# Nanobody recognition of a Novosphingobium thioredoxin

The target is a thiol-disulfide isomerase-like thioredoxin from Novosphingobium.

Target sequence: MPSFTSLKSLVLCSLAGASALLIAGCDRQSDKQAQPQASEGAQQAGPAQAPAKSDKLDRSHKGEAMPTVSLVDNTGESLDLSSFKGKPLLINLWATWCAPCIAEMPTLAKLIAREPELGVTVLPISQDTGQADKVVEILRRRELEQIQPWIDEQGDLGFQYGGNLPVTVLFDAQGKEVWRYTGGNDWTSPEALKLIAEAK

Starting nanobody, numbered sequentially: EVQLLESGGGEVQPGGSLRLSCAASGFTDDYALMSWYRQAPGKQREWVSEIRSDGDIGYAESVKGRFTISRDNAKNTLYLQMSSLRAEDTAVYYCAKWTSESDDTVKQHWGQGTLVTVKP

Co-folded model of the target and the binder:
């Protein structure tokens, strides 16, 4: 049984560090030490290295395989998501009832027009199960007809990616996830283009 | 803390009926969409029915005419009335709710599920 010597009077010497105390306290308060905290803060205030991961960008699923899903368009044509392997793929999950999804879609349409130069396929995918007519109608009404009306009829992608809309997922050419992004964005911004280039 | 709590599951004979309930609590915003999903053993989860905040209703083809979705706004409760039940309706049934979370995001919330077993 360990003994009772463990917490003795040394602690109660109240400032037992009397010997060390004498030196640290005095010199530290020299006004010459007026550290320009502002200059250090300015130098250290380069937060560009630490992206705002906590808000919208999530890299913790990097390397996960693209799910096996077939999409259907308003004409009944099928498209397997796996058919996009061989080239980077950006998918965007949206729905006709999702106001923030609609708000960002013009930037996705502009990104689609730049697919050849960016080397990425951009694929907005509706979560409007059984609602192909509503999907086509809102794309027409919002002048977004360059966006193909692909629908995730089973809702598998919405379930796979955490139940948020909009959500945007980047896959590399091997069909492996690079990152996922939750919420609206300007997909034409320099920051967005830098994120998309990560699939190379 | 937001919660969705399903109830009303159980064992039933073919041709029978059950009424599922989903009590919603802790939500501060109006919903955009409430829905029922189900997952049979060994199968992927599938959409069953939905009701939008504007009252639009949708059904999966496999349940159309047999299931009825409804909502009681005063009780914050979603219902699924199931009739003419078949063996293939055996599944865990989940309630889901889409709500606005911010100016640029909507989020889906899930219940824990309630088991429906249709015996031969």
């Amino acid at each position: 049984m360990p003994s009772f010597t463990s917490l003795k009077s040394l602690v109660l010497c109240s400032l037992a560090g009397a010997s060390a105390l004498l030196i640290a306290g005095c010199d530290r308060q020299s006004d010459k030490q007026a550290q320009p905290q502002a200059s250090e803060g300015a130098q250290q205030a380069g937060p560009a290295q630490a992206p705002a991961k906590s808000d919208k960008l999530d890299r913790s699923h990097k390397g996960e395989a693209m799910p096996t899903v077939s999409l259907v368009d308003n004409t009944g044509e099928s498209l397997d998501l796996s058919s996009f392997k061989g080239k980077p793929l950006l998918i965007n999950l949206w729905a006709t009832w999702c106001a923030p999804c609609i708000a960002e879609m013009p930037t996705l349409a502009k990104l689609i027009a730049r697919e050849p130069e960016l080397g990425v396929t951009v694929l907005p995918i509706s979560q409007d199960t059984g609602q192909a007519d509503k999907v086509v109608e809102i794309l027409r009404r919002r002048e977004l007809e360059q966006i193909q009306p692909w629908i995730d009829e089973q809702g598998d992608l919405g379930f796979q990616y955490g139940g948020n809309l909009p959500v945007t997922v980047l896959f590399d050419a091997q069909g492996k996830e690079v990152w996922r992004y939750t919420g609206g964005n300007d997909w034409t911004s320099p920051e967005a283009l830098k994120l998309i280039a990560e699939a190379k | 803390e937001v919660q969705l709590l399903e109830s009303g599951g159980g064992e039933v004979q073919p041709g029978g009926s059950l009424r599922l309930s989903c009590a919603a609590s802790g939500f501060t915003d109006d919903y955009a969409l409430m829905s029922w999903y189900r997952q049979a053993p060994g199968k992927q989860r599938e959409w069953v029915s939905e009701i939008r905040s504007d009252g639009d209703i949708g059904y999966a083809e496999s349940v159309k005419g047999r299931f009825t979705i409804s909502r009681d706004n005063a009780k914050n409760t979603l219902y699924l009335q199931m009739s003419s039940l078949r063996a293939e309706d055996t599944a865990v049934y989940y309630c889901a709710k889409w709500t606005s979370e911010s100016d640029d995001t909507v989020k889906q919330h899930w219940g824990q599920g309630t088991l429906v077993t249709v015996k031969p």

All structures and binding effects described here are computed, and none is an experimental observation.

## The CDR loops around target Trp97

The first round makes the binder mutations D56E, W98L and V106I. In CDR2, Asp56 forms a salt bridge with target Lys134. In CDR3, Trp98 lies against target Trp97 and Gly163 through Leu165, while Val106 meets target Cys98, Pro100 and Leu165. The predicted loss is large, and no reliable complex emerges. Leucine may cover too little of tryptophan's footprint, though its effect is not isolated.

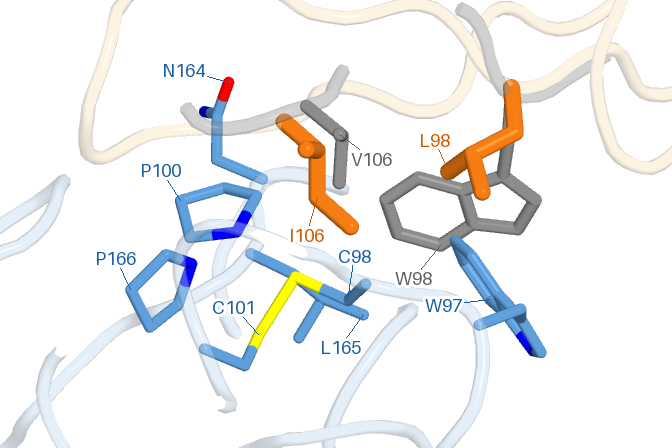
V106I and W98L are overlaid on the earlier pose near target Trp97, Pro100 and Leu165, with old side chains gray, new ones orange and target residues blue. Here and below, any dashes link polar atoms that lie close in one sampled model; the text goes by what most predictions agree on, which may be fewer bonds.

Next come L33H, E50D and D56N. Binder Leu33 rests on target Trp97, Glu50 grazes target Gln131, and Asp56 pairs with target Lys134. The modelled interaction gets weaker. His33 keeps its partner, but the salt bridge disappears and binder Arg52 leaves target Thr96 and Trp97, suggesting a wider disturbance of CDR2.

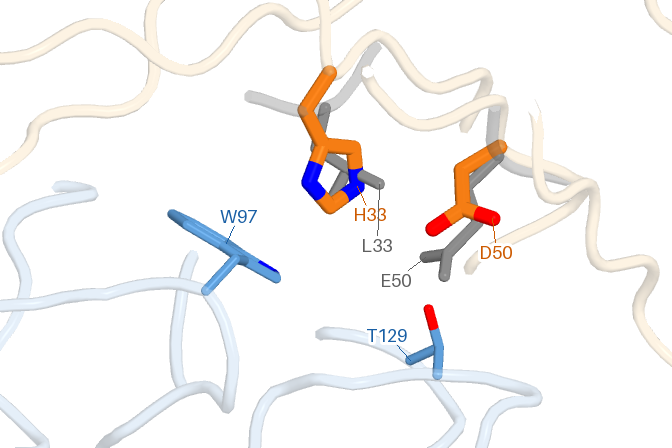
L33H and E50D appear near target Trp97 and Thr129, with the old binder overlaid on the new pose.

Round three combines L33Y, beside target Trp97, with D104Q and K107N. Binder Asp104 pairs with target Lys56 and shares a backbone hydrogen bond with target Gly184, while Lys107 brushes target Gly163 and Asn164. The variant badly underperforms in silico and finds no dependable placement. Losing the charge pair is one possible cause.

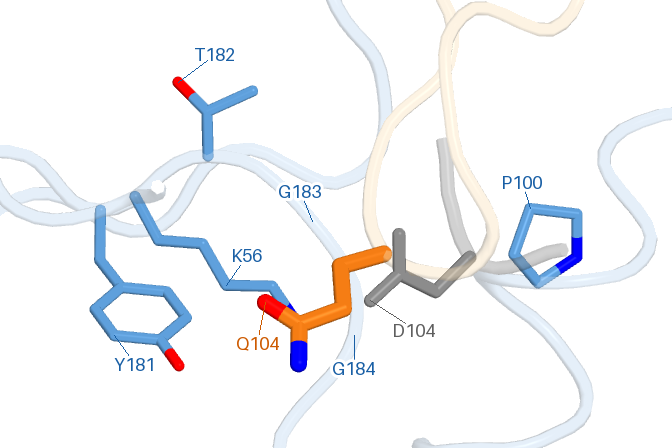
D104Q is overlaid on the earlier pose near target Lys56 and Gly184.

R52Y alone replaces an arginine that hydrogen-bonds to target Thr96, touches target Trp97 and sits near the like-charged target Lys134. It is predicted to be harmful. Tyrosine contacts target Trp97 and Gln131 and hydrogen-bonds to target Asp128, reasonable contacts that leave the loss unexplained.

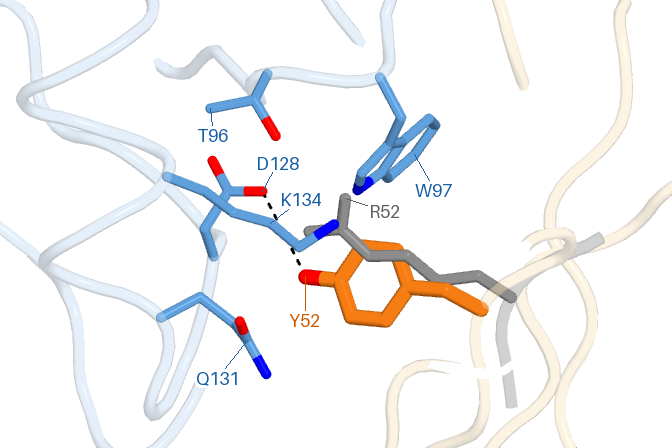
R52Y is shown with target Thr96, Trp97, Asp128 and Gln131.

T105E changes a threonine lying against target Asn164. A large predicted loss follows, with no trustworthy pose. The longer, charged glutamate is probably hard to accommodate against this largely uncharged patch.

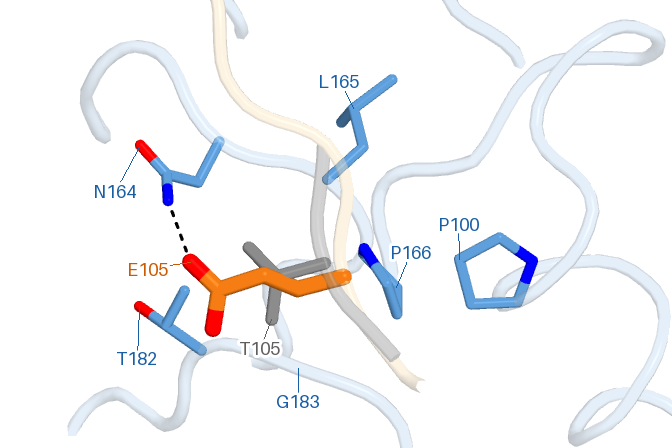
T105E is shown with target Asn164 and Thr182.

A32L enlarges a CDR1 alanine touching target Trp97. The mutation is predicted to be helpful and enters the running best. Leucine keeps the same partner, presumably burying more of its indole ring.

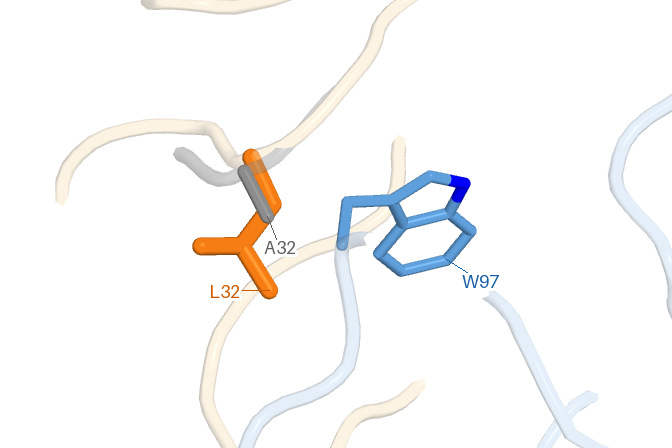
A32L sits beside target Trp97.

## CDR2, CDR3 and the target's polar patches

R52Y returns on the Leu32 background, where the arginine hydrogen-bonds to target Thr96, pairs with target Asp128 and touches target Lys134. The modelled interaction gets weaker. The binder shifts, and Tyr52 meets target Trp97 and Gln131 without replacing the polar bonds, which may contribute to the loss.

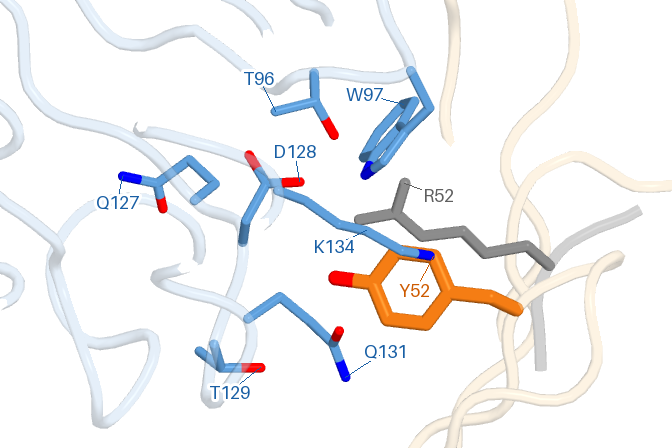
R52Y appears among target Thr96, Trp97, Asp128 and Lys134.

Round eight introduces D56Y, D104S and V106T. The two aspartates pair with target Lys134 and Lys56, respectively, and the valine nestles among target Trp97, Cys98, Pro100 and Leu165. The result is a predicted loss. In a shifted pose, Tyr56 meets target Gln131, Ser104 holds target Lys56 by a hydrogen bond, and Thr106 trades much of its packing for polar bonds. These may compensate poorly for charge pairing and hydrophobic burial.

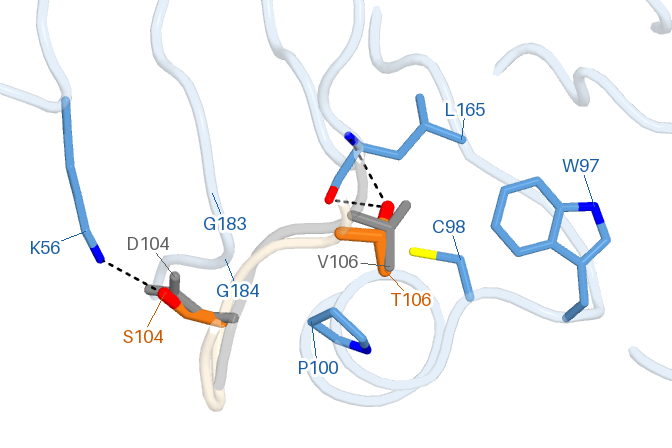
V106T and D104S are shown with target Lys56, Pro100 and Leu165.

L33P, R52Y and G58S arrive together. Binder Leu33 touches target Trp97, Arg52 bonds to target Thr96 and Asp128, and Gly58 just reaches target Gln131. The combination outperforms the running best in silico, and all three are kept. Pro33 stays on target Trp97, Tyr52 hydrogen-bonds to target Asp128, and Ser58 bonds to target Gln131 and the target Thr129 backbone. Binder Asp54 also pairs with target Lys134. Since R52Y alone underperforms, the gain probably depends on serine's new hydroxyl, proline's rigidity or both.

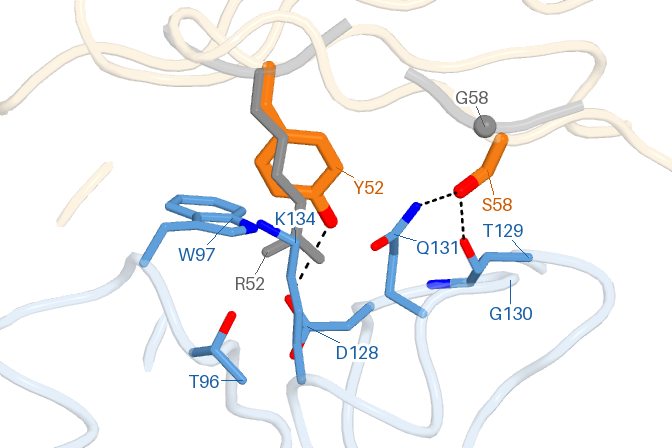
R52Y and G58S appear with target Asp128, Thr129 and Gln131.

D56Q, W98Y and V106N alter the aspartate at target Lys134 and two hydrophobic residues covering target Trp97 and Leu165. They are predicted to be very harmful. Gln56 turns to target Gln131, Tyr98 misses target Gly163 and Asn164, and Asn106 gives up packing with target Pro100 and Leu165. Its backbone bond survives, suggesting that backbone pairing needs side-chain burial alongside it.

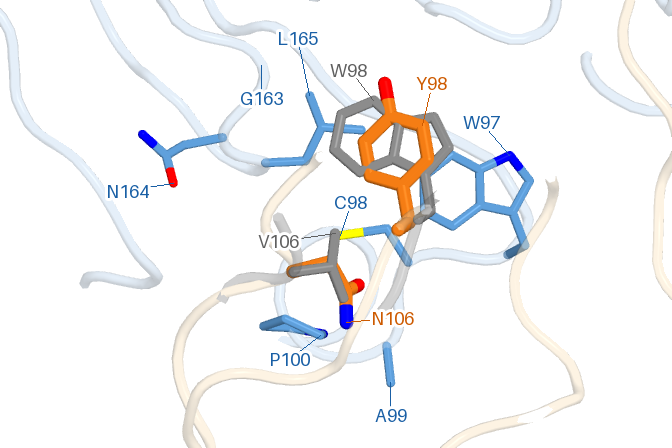
V106N and W98Y are shown with target Trp97, Pro100 and Leu165.

Round eleven applies S58D, D103G and D104G. Binder Ser58 bonds to target Thr129 and Gln131, Asp103 has no lasting partner, and Asp104 holds target Lys56 and Gly184. The modelled interaction gets much weaker. Asp58 retains only target Gln131, and Gly104 loses both the salt bridge and the backbone bond. Adjacent glycines may also loosen CDR3.

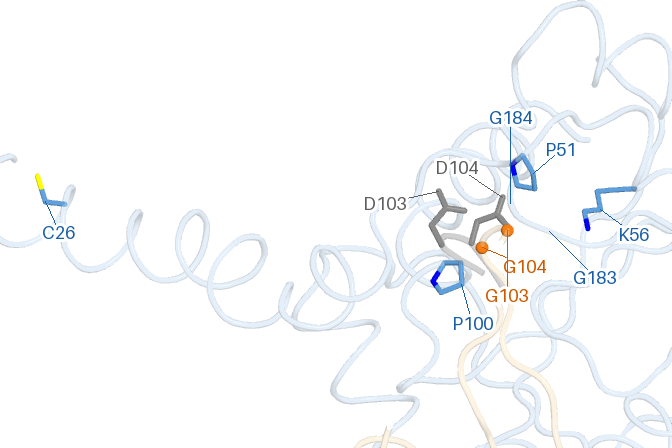
D104G and D103G appear with target Lys56, Gly183 and Gly184.

D56W, S58T and D103I replace the aspartate at target Lys134, the serine linking target Thr129 and Gln131, and an unengaged aspartate. The predicted loss is again large. Trp56 rests on target Gln131, Ile103 skims target Pro100, and Thr58 lacks serine's hydrogen bonds. Added bulk in CDR2 may keep that hydroxyl out of position.

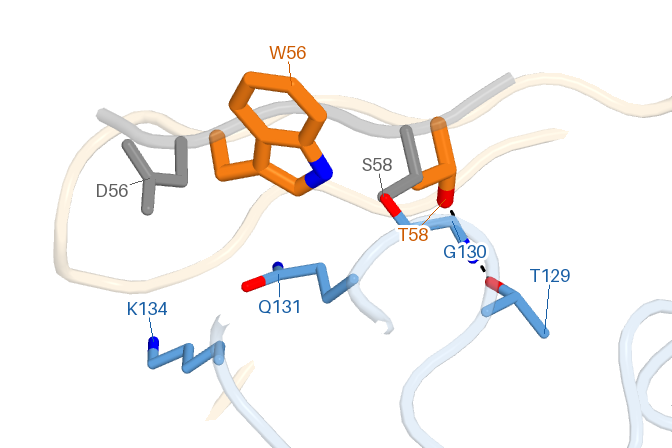
S58T and D56W are shown with target Thr129, Gln131 and Lys134.

## CDR3 along target Asn164, and the CDR2 edge

T105V exchanges hydroxyl for methyl on a threonine now touching target Thr182. It is predicted to be harmless, but brings no clear gain and is not kept. Valine reaches target Asn164 and Thr182 while binder Lys107 loses the former, perhaps an even trade.

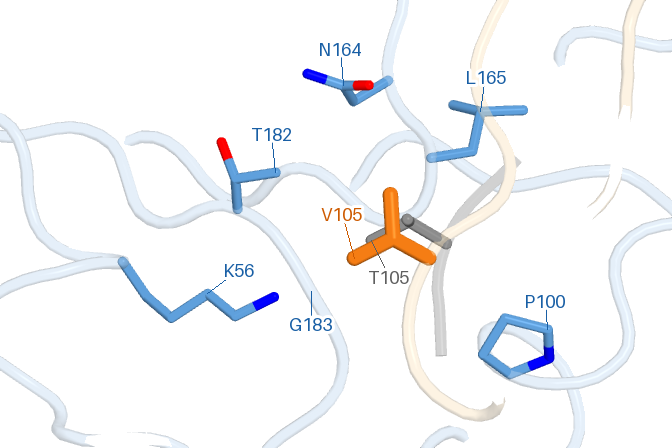
T105V appears with target Asn164 and Thr182.

E50A, D56S and K107R change residues that respectively graze target Trp97, pair with target Lys134 and lie against target Asn164. The modelled interaction is essentially unchanged, and the running best stands. Ala50 has no stable partner, Ser56 hydrogen-bonds to target Gln131, and Arg107 preserves lysine's contact. The Asp56 salt bridge thus seems dispensable here, cautioning against blaming earlier losses on its removal.

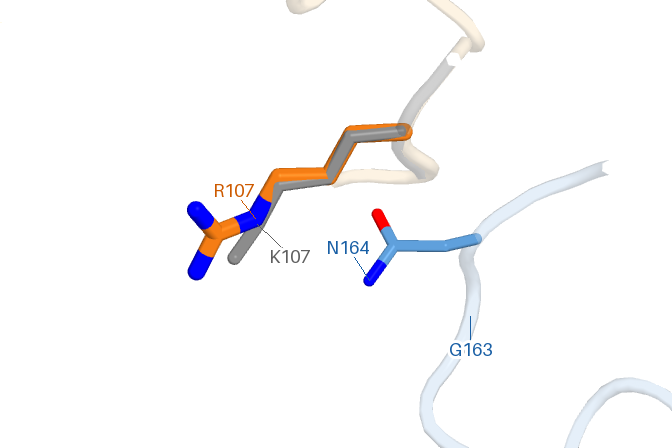
K107R sits beside target Gly163 and Asn164.

W98I, V106Y and K107T alter the pair covering target Trp97 and Leu165, plus the lysine at target Asn164. This variant underperforms severely in silico. The binder repositions, Thr107 hydrogen-bonds to target Asn164, and Ile98 reaches only target Trp97. Tyr106 keeps its backbone bond to target Leu165 but no longer packs there. Moving aromatic bulk between these positions apparently spoils the fit.

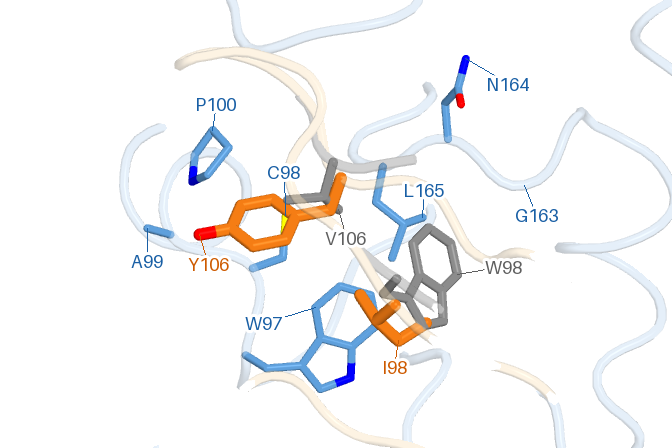
V106Y and W98I are shown with target Trp97, Pro100 and Leu165.

Round sixteen combines I57T, T99V and T105V. Binder Ile57 brushes target Gln131, Thr99 has no persistent contact, and Thr105 touches target Thr182. The predicted gain is large, and all three are retained. Thr57 bonds through its backbone to target Gln131, Val105 spans target Asn164 and Thr182, and Val99 remains unengaged. Binder Trp47 and Tyr52 gain packing, while Val106 loses some. Because T105V alone is neutral, the gain probably needs one or both companions, perhaps through loop shape.

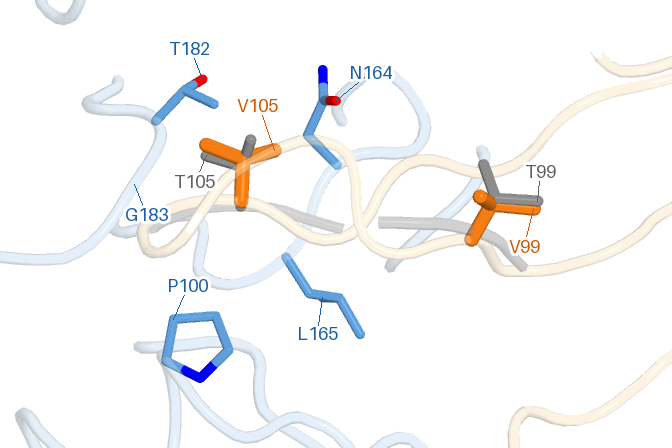
T105V and T99V appear with target Asn164, Leu165 and Thr182.

## The whole interface

The best design carries A32L, L33P, R52Y, I57T, G58S, T99V and T105V. It far outperforms the starting nanobody in silico, with a confidently modelled interface.

Its sequence: EVQLLESGGGEVQPGGSLRLSCAASGFTDDYLPMSWYRQAPGKQREWVSEIYSDGDTSYAESVKGRFTISRDNAKNTLYLQMSSLRAEDTAVYYCAKWVSESDDVVKQHWGQGTLVTVKP

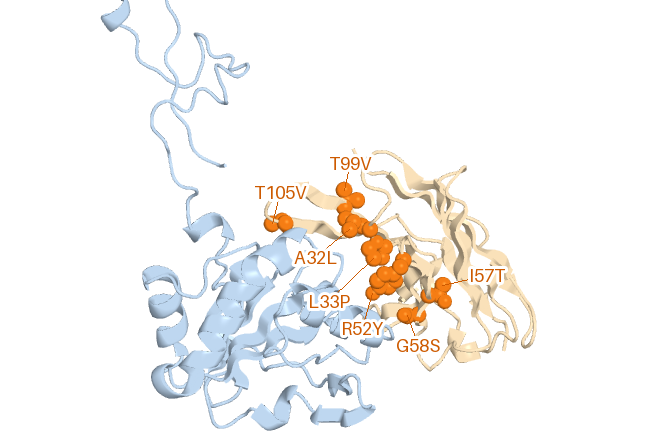
The final complex shows the target in pale blue and the binder in pale orange, with mutated side chains as orange spheres.

The predictions favor surrounding target Trp97 with nonpolar and aromatic surface, supplied by binder Leu32, Pro33, Tyr52 and Trp98. Only leucine's benefit is isolated, and tyrosine is favored only alongside Pro33 and Ser58. The polar target loop from Asp128 to Gln131 suits small hydrogen-bonding residues at binder positions 57 and 58, with an acid nearby for target Lys134.

In CDR3, they favor an aspartate at 104 for target Lys56, a compact uncharged residue at 105 and valine at 106. The backbones of binder Val106 and Gln108 pair with target Leu165 and Gly163, while framework Arg45 and Trp110, never varied, cover target Phe159.

The predictions disfavor glutamate at binder position 105 and R52Y alone. Every variant replacing binder Trp98, Asp104 or Val106 also underperforms, so these are best preserved, although none is tested in isolation.